# Side-chain edits in a minibinder against TonB

The target was TonB from Gammaproteobacteria, a protein that energizes nutrient transport across the outer membrane. All structures and outcomes were computed rather than measured, with each effect judged by a structure prediction model's score for the interface.

Target sequence: MFIIHQMRYLSILFLFFSCVLFSASDQGSITVSGETIEVSVERIYSPAADYPRSALRRGTEGYVVIEFDVSPEGEVVDPYVVETDQPGYFERTVMRTIRRWAYEPYVYNGVPATVNDVTARFTFKLAEE

Starting minibinder, 63 residues: VNRDGREFIFALVQVGSPKDDENALLEVFLFYRDDDGRPRSRSERARSEAEIPAVMERLLDQV

Structure prediction before any mutation:
Amino acid sequence: MFIIHQMRYLSILFLFFSCVLFSASDQGSITVSGETIEVSVERIYSPAADYPRSALRRGTEGYVVIEFDVSPEGEVVDPYVVETDQPGYFERTVMRTIRRWAYEPYVYNGVPATVNDVTARFTFKLAEE
Amino acid sequence: VNRDGREFIFALVQVGSPKDDENALLEVFLFYRDDDGRPRSRSERARSEAEIPAVMERLLDQV
């Protein structure tokens, strides 16, 4: 009796650990009957942006915060730059890349929904050696 | 300069949420010139910041 209980706990712990290793998710919101609910959407294809040659040549580092919606089909919709510390260097590569991203469709009560106000931060760094 | 006088440049592109950088997706880039002097690059996804040195070594071994 006691050995079976301990094995059940170990199995549950292993499952939780495994799920964390395979998830990349972002936060957004849905609207249900006029109420805003915070939800998580899972990335299924999220290539990294290229480091722009102009930034590479000048040794420029920086970041871009981008905001978008995720369609019921899992596509990125209406992306726009919210913030950057290096105007003119990284926005184009980030915009080009985010349009290639794909998410698992978010399903609420059996119906795929649009997820609003999803954000991501792209950070560009150079290594000194 | 990372190897015997050859010029190599590493870059990192991270993608995460504004609130939580600890689970950021990390792409390590290696920029170099081939034998003909043409600029080239390779990249590999790192699973964590701790893996970055190993990713750098793997990229160097391919060139």

The starting design lay with its first strand paired against a strand of TonB. Binder residues Phe10, Leu12, Gln14 and Gly16 made backbone hydrogen bonds with target residues Ala127, Lys125, Thr123 and Arg121, respectively. Between these rungs, the binder's Ala11, Val13 and Val15 rested against aromatic side chains of the target. The following loop and the second and third strands supplied further contacts. Each trial changed one binder residue in the best design so far, called the reference, and was compared with it.

1. The first trial put methionine in place of Phe31, a second-strand residue that lay against target Tyr51 and Leu56. Predicted affinity fell, and the starting design remained the reference. Methionine reached Leu56 but not Tyr51, which suggested that a flexible chain could not cover both as the flat ring had.

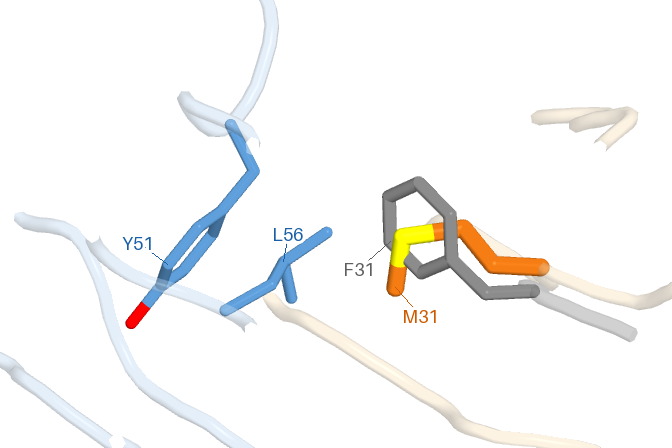
Methionine (orange) in place of Phe31 (gray), with target Tyr51 and Leu56 in blue. Only one of the repeated predictions is pictured each time, with dashes for its possible hydrogen bonds; the text goes by what most predictions agree on, which may be fewer bonds.

2. Tyrosine in place of Phe31 added a hydroxyl to the ring touching target Tyr51 and Leu56. The score was about level, and phenylalanine stayed. Tyrosine kept both contacts and hydrogen-bonded to the Tyr51 backbone, while binder Leu12 lost its packing against target Lys125. The new bond may only have repaid the cost of taking the hydroxyl out of water.

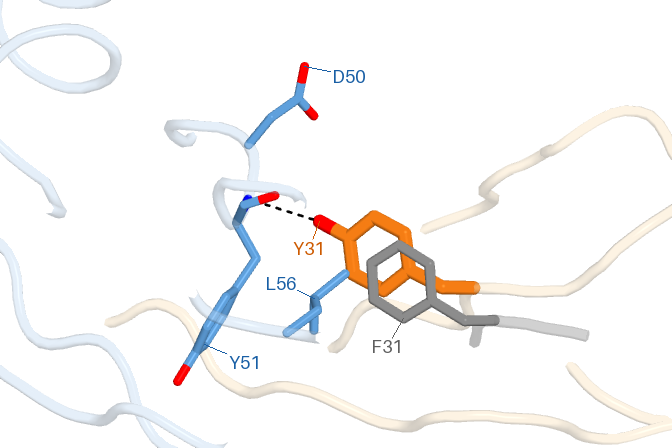
Tyrosine in place of Phe31, with target Asp50, Tyr51 and Leu56.

3. Isoleucine was tried in place of Leu12, which met target Lys125 through both packing and a backbone hydrogen bond. The variant was superior by the score and became the reference. The hydrogen bond persisted and the packing disappeared, so added contact did not explain the result. Isoleucine branches at its β-carbon and favors extended backbones, which may have steadied the pairing strand.

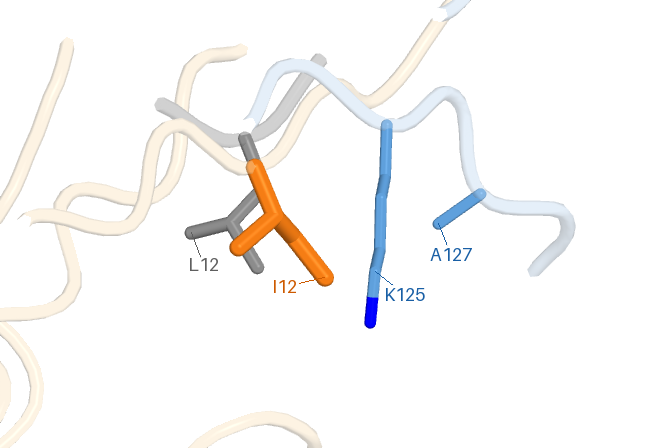
Isoleucine in place of Leu12, with target Lys125 and Ala127.

4. Valine in place of Ile9 shortened a first-strand side chain that only grazed target Leu56. Predicted affinity was essentially unchanged, and the edit was not kept. Valine made no lasting contact with TonB, so the missing methyl group had probably contributed little.

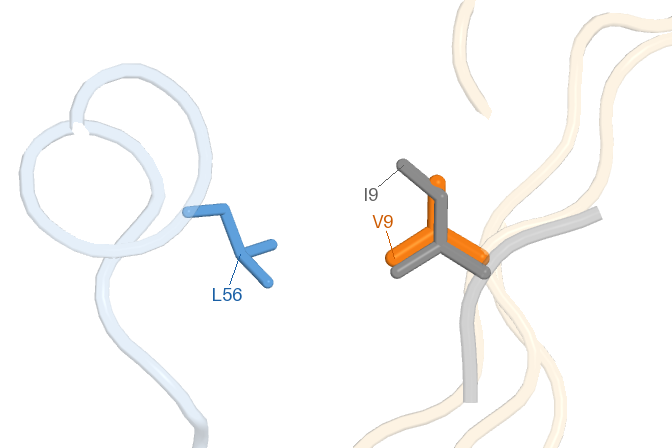
Valine in place of Ile9, with target Leu56.

5. Asparagine in place of Val13 put a polar amide midway along the first strand, where valine had rested on target Phe124. The result was a predicted loss, and valine stayed. Asparagine touched target Ala48, Ala49 and Phe124 and hydrogen-bonded to the backbones of Ala49 and Thr123. These additions apparently did not pay for burying an amide and giving up a good strand-forming residue.

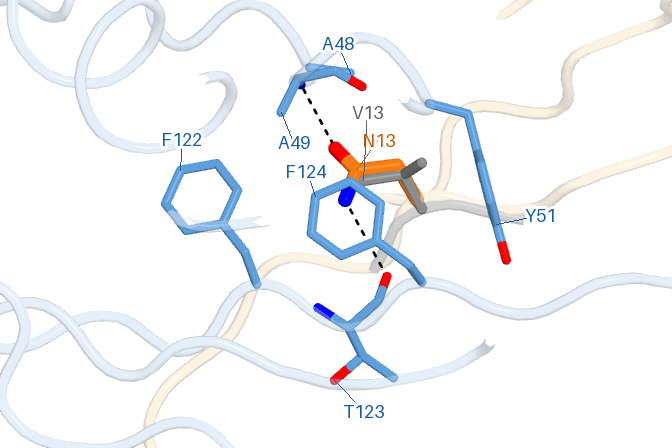
Asparagine in place of Val13, with target Ala48, Ala49, Thr123 and Phe124.

6. Proline went in place of Phe10, which lay against target Ala127 and shared a backbone hydrogen bond with it. This design was inferior by the score and was set aside. Both interactions survived, while binder Ala11 gained contact with target Leu126 and binder Pro39 with target Arg53. The contacts thus offered no explanation, but proline lacks a backbone NH and generally fits strands poorly.

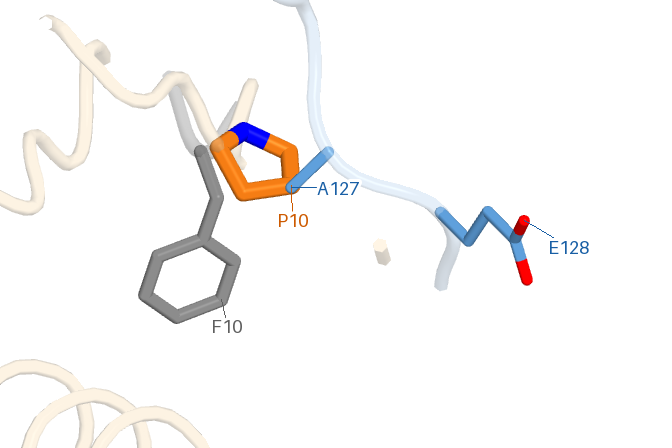
Proline in place of Phe10, with target Ala127 and Glu128.

7. Glutamate in place of Arg47 reversed the charge of a loop residue that brushed target Phe14. The score hardly moved, and the reference stood. Glutamate found no stable partner, consistent with a peripheral position where charge mattered little.

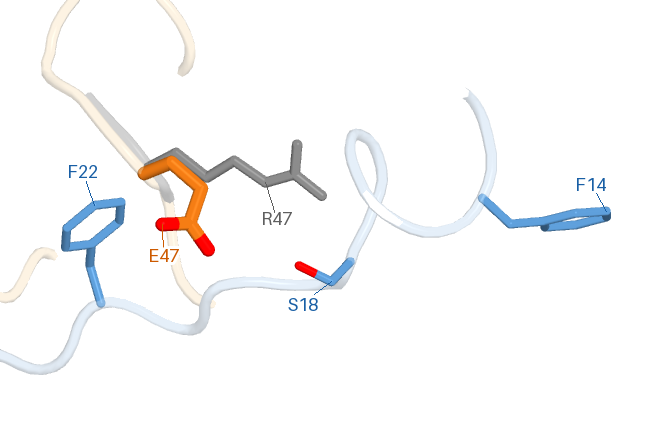
Glutamate in place of Arg47, with target Phe14, Ser18 and Phe22.

8. Tyrosine in place of Ala46 enlarged a loop residue that had no persistent contact with TonB. Predicted affinity fell sharply, and alanine was retained. The model could not place this variant with confidence, leaving no reliable contacts to interpret. The large ring may have disturbed the binder's own fold.

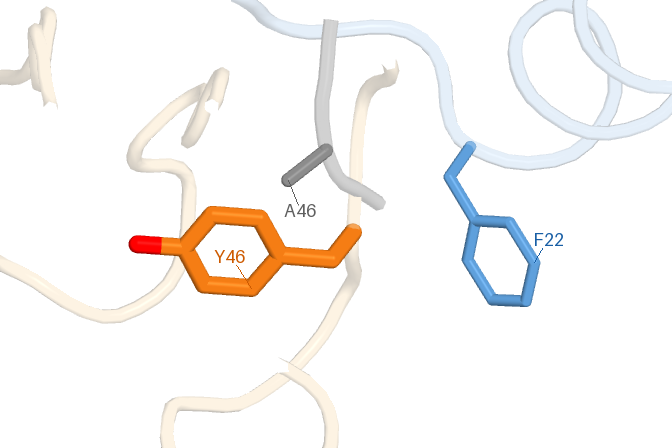
Tyrosine in place of Ala46, with target Phe22.

9. Tyrosine was next put in place of Ala11, a first-strand residue lying against target Tyr51. A large predicted loss followed, and the edit was dropped. The new ring touched target Tyr51 and Leu56, but binder Phe31 lost contact with both. Elsewhere, binder Ile12 reached target Ala127 and binder Phe29 reached target Ala48. The tyrosine seemed to have crowded Phe31 out of a site that alanine had left open.

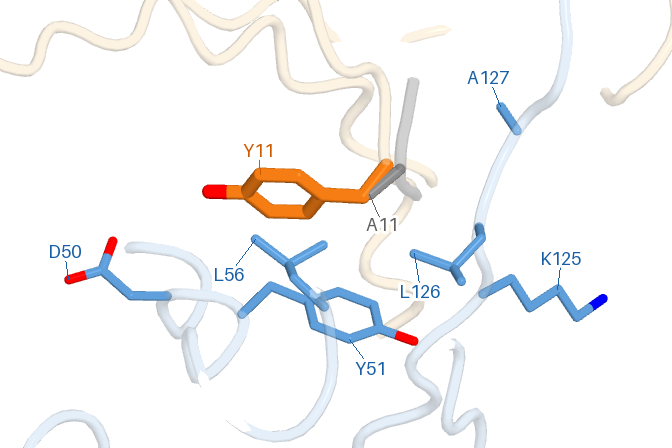
Tyrosine in place of Ala11, with target residues including Tyr51, Leu56 and Ala127.

10. Glutamate in place of Ile12 brought a negative charge to the residue whose backbone paired with target Lys125. Predicted affinity fell, so isoleucine stayed. The backbone bond held, but no salt bridge to the lysine appeared. The strand had probably lost the benefit of β-branching with nothing in return.

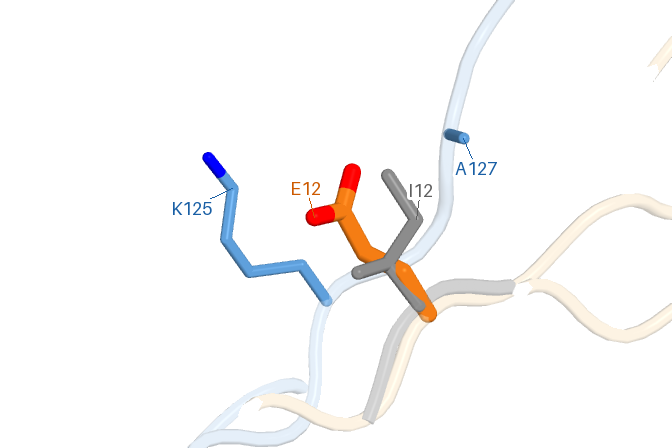
Glutamate in place of Ile12, with target Lys125 and Ala127.

11. Methionine in place of Phe31 was tried again, now alongside Ile12, removing the ring that spanned target Tyr51 and Leu56. The variant was inferior by the score and was not kept. Methionine again held only Leu56, and a new contact between binder Phe29 and target Ala48 appeared to be no substitute for Tyr51.

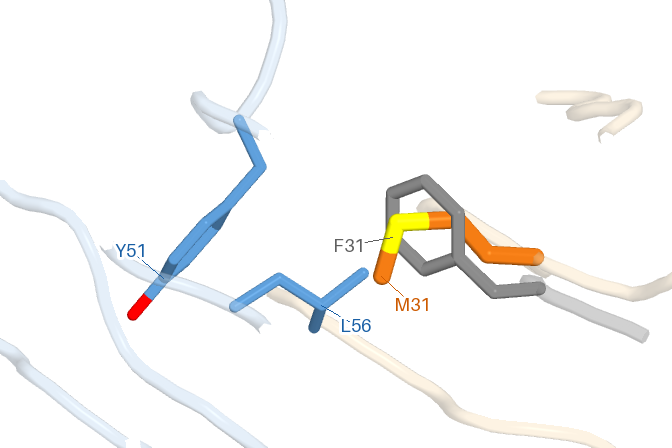
Methionine in place of Phe31, with target Tyr51 and Leu56.

12. Aspartate in place of Glu27 shortened an acidic second-strand side chain that leaned on target Ala48. This gave a predicted gain, and the reference now carried Ile12 and Asp27. Aspartate kept the Ala48 contact, while binder Ile12 met target Ala127 and binder Leu25 met target Trp101. The shorter chain may have let the surrounding sheet settle closer to TonB.

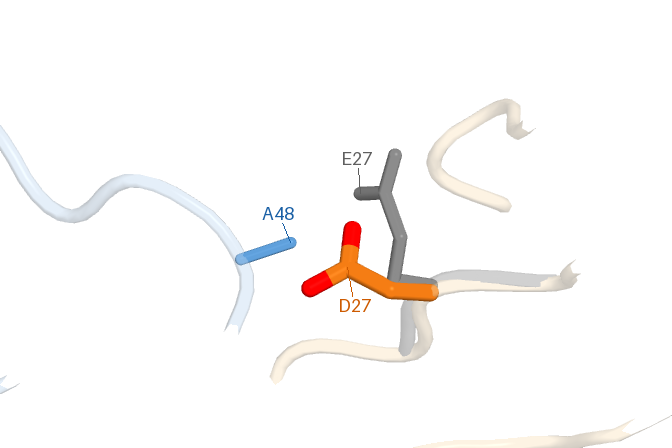
Aspartate in place of Glu27, with target Ala48.

13. Tyrosine went in place of Ile12, which now touched target Ala127 besides pairing with the Lys125 backbone. The outcome was a predicted loss, and the reference was unchanged. Tyrosine kept those interactions and added packing against Lys125. However, binder Phe10 lost its packing with target Ala127 and Glu129, and binder Leu25 parted from target Trp101. A bulky side chain without β-branching may have shifted how the strand sat.

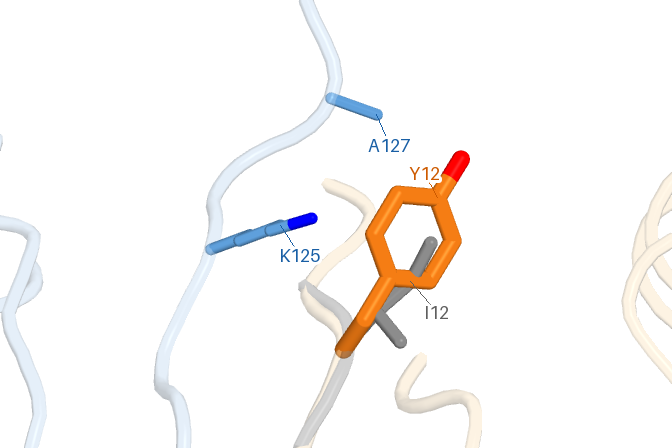
Tyrosine in place of Ile12, with target Lys125 and Ala127.

14. Serine in place of Val15 put a smaller, polar residue where the first strand met target Trp101 and Phe122. Predicted affinity rose, and Ser15 joined Ile12 and Asp27 in the reference. Serine touched both rings and showed no new hydrogen bond to TonB, while binder Leu25 lost contact with target Arg43 and Trp101. The contacts did not account for the gain, although relief of crowding was one possibility.

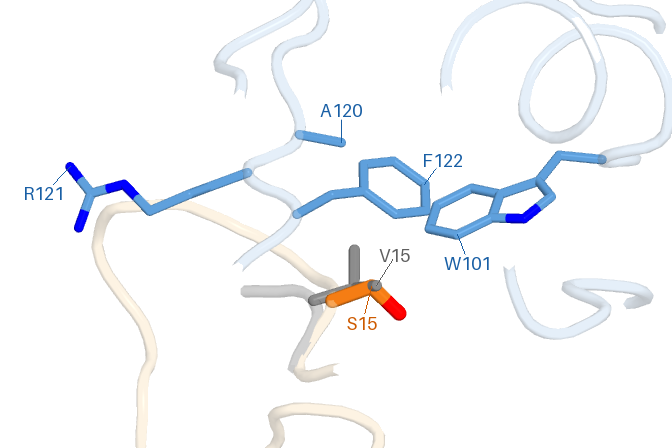
Serine in place of Val15, with target Trp101, Ala120, Arg121 and Phe122.

15. Leucine in place of Phe31 exchanged the ring against target Tyr51 and Leu56 for a branched aliphatic group. The design was inferior by the score, and phenylalanine remained. Like methionine, leucine retained only Leu56. Hydrophobicity alone therefore seemed insufficient, since only the aromatic residues tried here had also reached Tyr51.

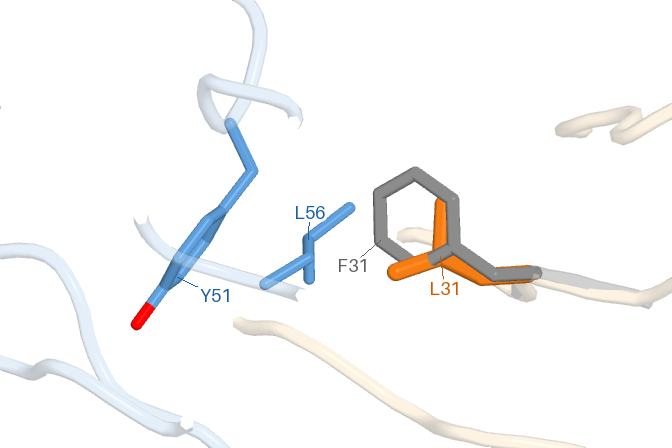
Leucine in place of Phe31, with target Tyr51 and Leu56.

16. Threonine was put in place of Pro18, which sat in the loop after the first strand against target Thr119, Ala120 and Arg121. Predicted affinity fell, and proline was kept. Threonine hydrogen-bonded to Thr119 and touched target Val65 and Arg121, but no longer packed against Thr119 or Ala120. Proline's close fit and rigid backbone were probably worth more than the added bond.

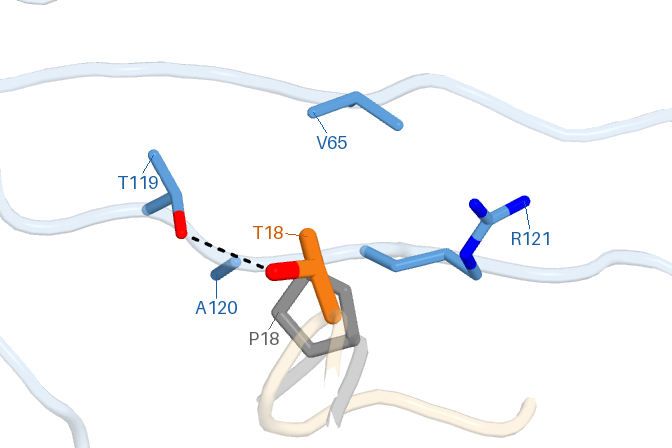
Threonine in place of Pro18, with target Val65, Thr119, Ala120 and Arg121.

17. Glutamate in place of Pro18 introduced a charge where the ring had lain along target Thr119, Ala120 and Arg121. A predicted loss left the reference as it was. Glutamate formed a salt bridge with Arg121 and touched target Val65, but gave up Thr119 and Ala120. As with threonine, a polar interaction apparently could not replace the shape and stiffness of proline.

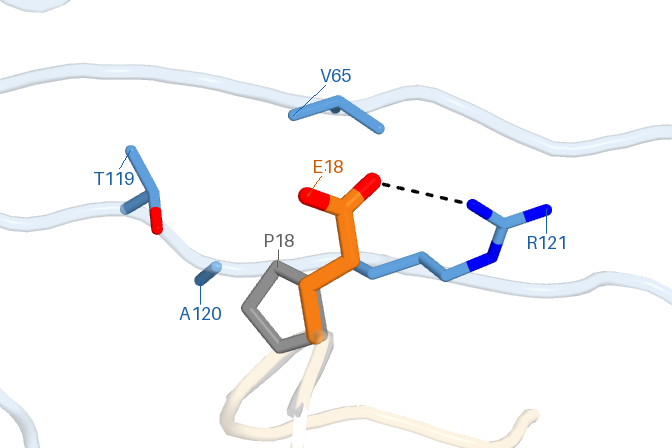
Glutamate in place of Pro18, with target Val65, Thr119, Ala120 and Arg121.

18. Leucine in place of Ile9 moved the branch point of a side chain in glancing contact with target Leu56. The two designs were about equal by the score, and isoleucine stayed. Leucine only skimmed target Leu56 and Ala127. Together with the valine result, this suggested an edge position tolerant of similar aliphatic residues.

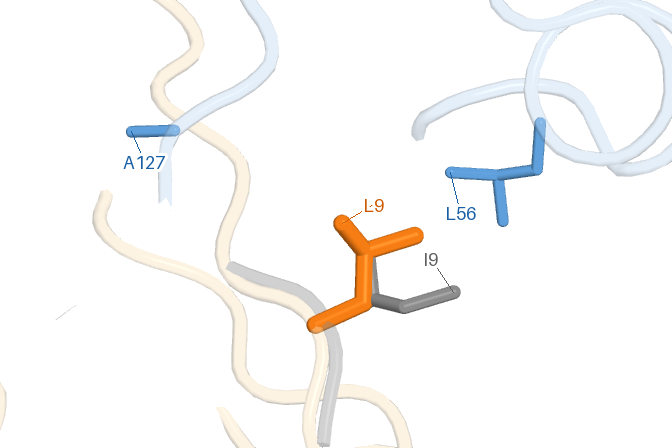
Leucine in place of Ile9, with target Leu56 and Ala127.

The best design of the series carried isoleucine in place of Leu12, serine in place of Val15 and aspartate in place of Glu27. It was far superior to the start by the score, and its interface was predicted with confidence.

Final sequence: VNRDGREFIFAIVQSGSPKDDENALLDVFLFYRDDDGRPRSRSERARSEAEIPAVMERLLDQV

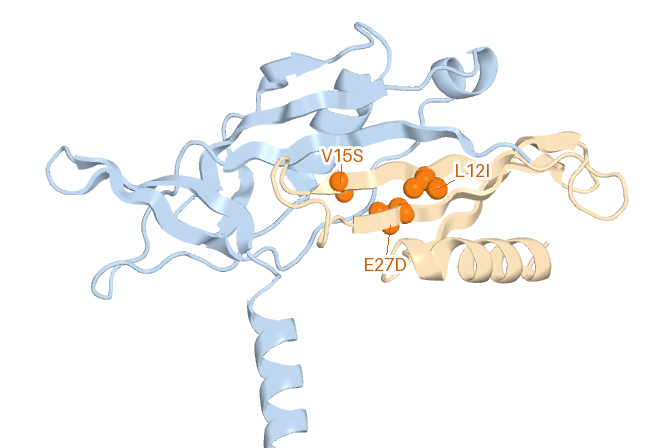
The final complex, with TonB in pale blue, the binder in pale orange and the side chains that differ from the start as orange spheres.

Against TonB, the predictions favored a binder strand paired with the target backbone from Arg121 to Ala127 through binder positions 10, 12, 14 and 16. Along it they preferred β-branched isoleucine at 12, nonpolar valine at 13 against target Phe124, and small serine at 15 beside target Trp101 and Phe122. The target's Tyr51 and Leu56 were best served by an aromatic ring at binder position 31, with alanine at 11 leaving it room. Proline at 18 suited the target surface from Thr119 to Arg121, and the shorter acid at 27 was preferred next to target Ala48. Binder positions 9 and 47 tolerated the edits tried.

The predictions disfavored a bulky ring at binder position 11 or 46 most strongly. They also argued against proline at 10, glutamate or tyrosine at 12, and nonaromatic side chains at 31. At 13 and 18 they favored keeping a well-fitted nonpolar residue, even when a polar replacement offered new hydrogen bonds or a salt bridge.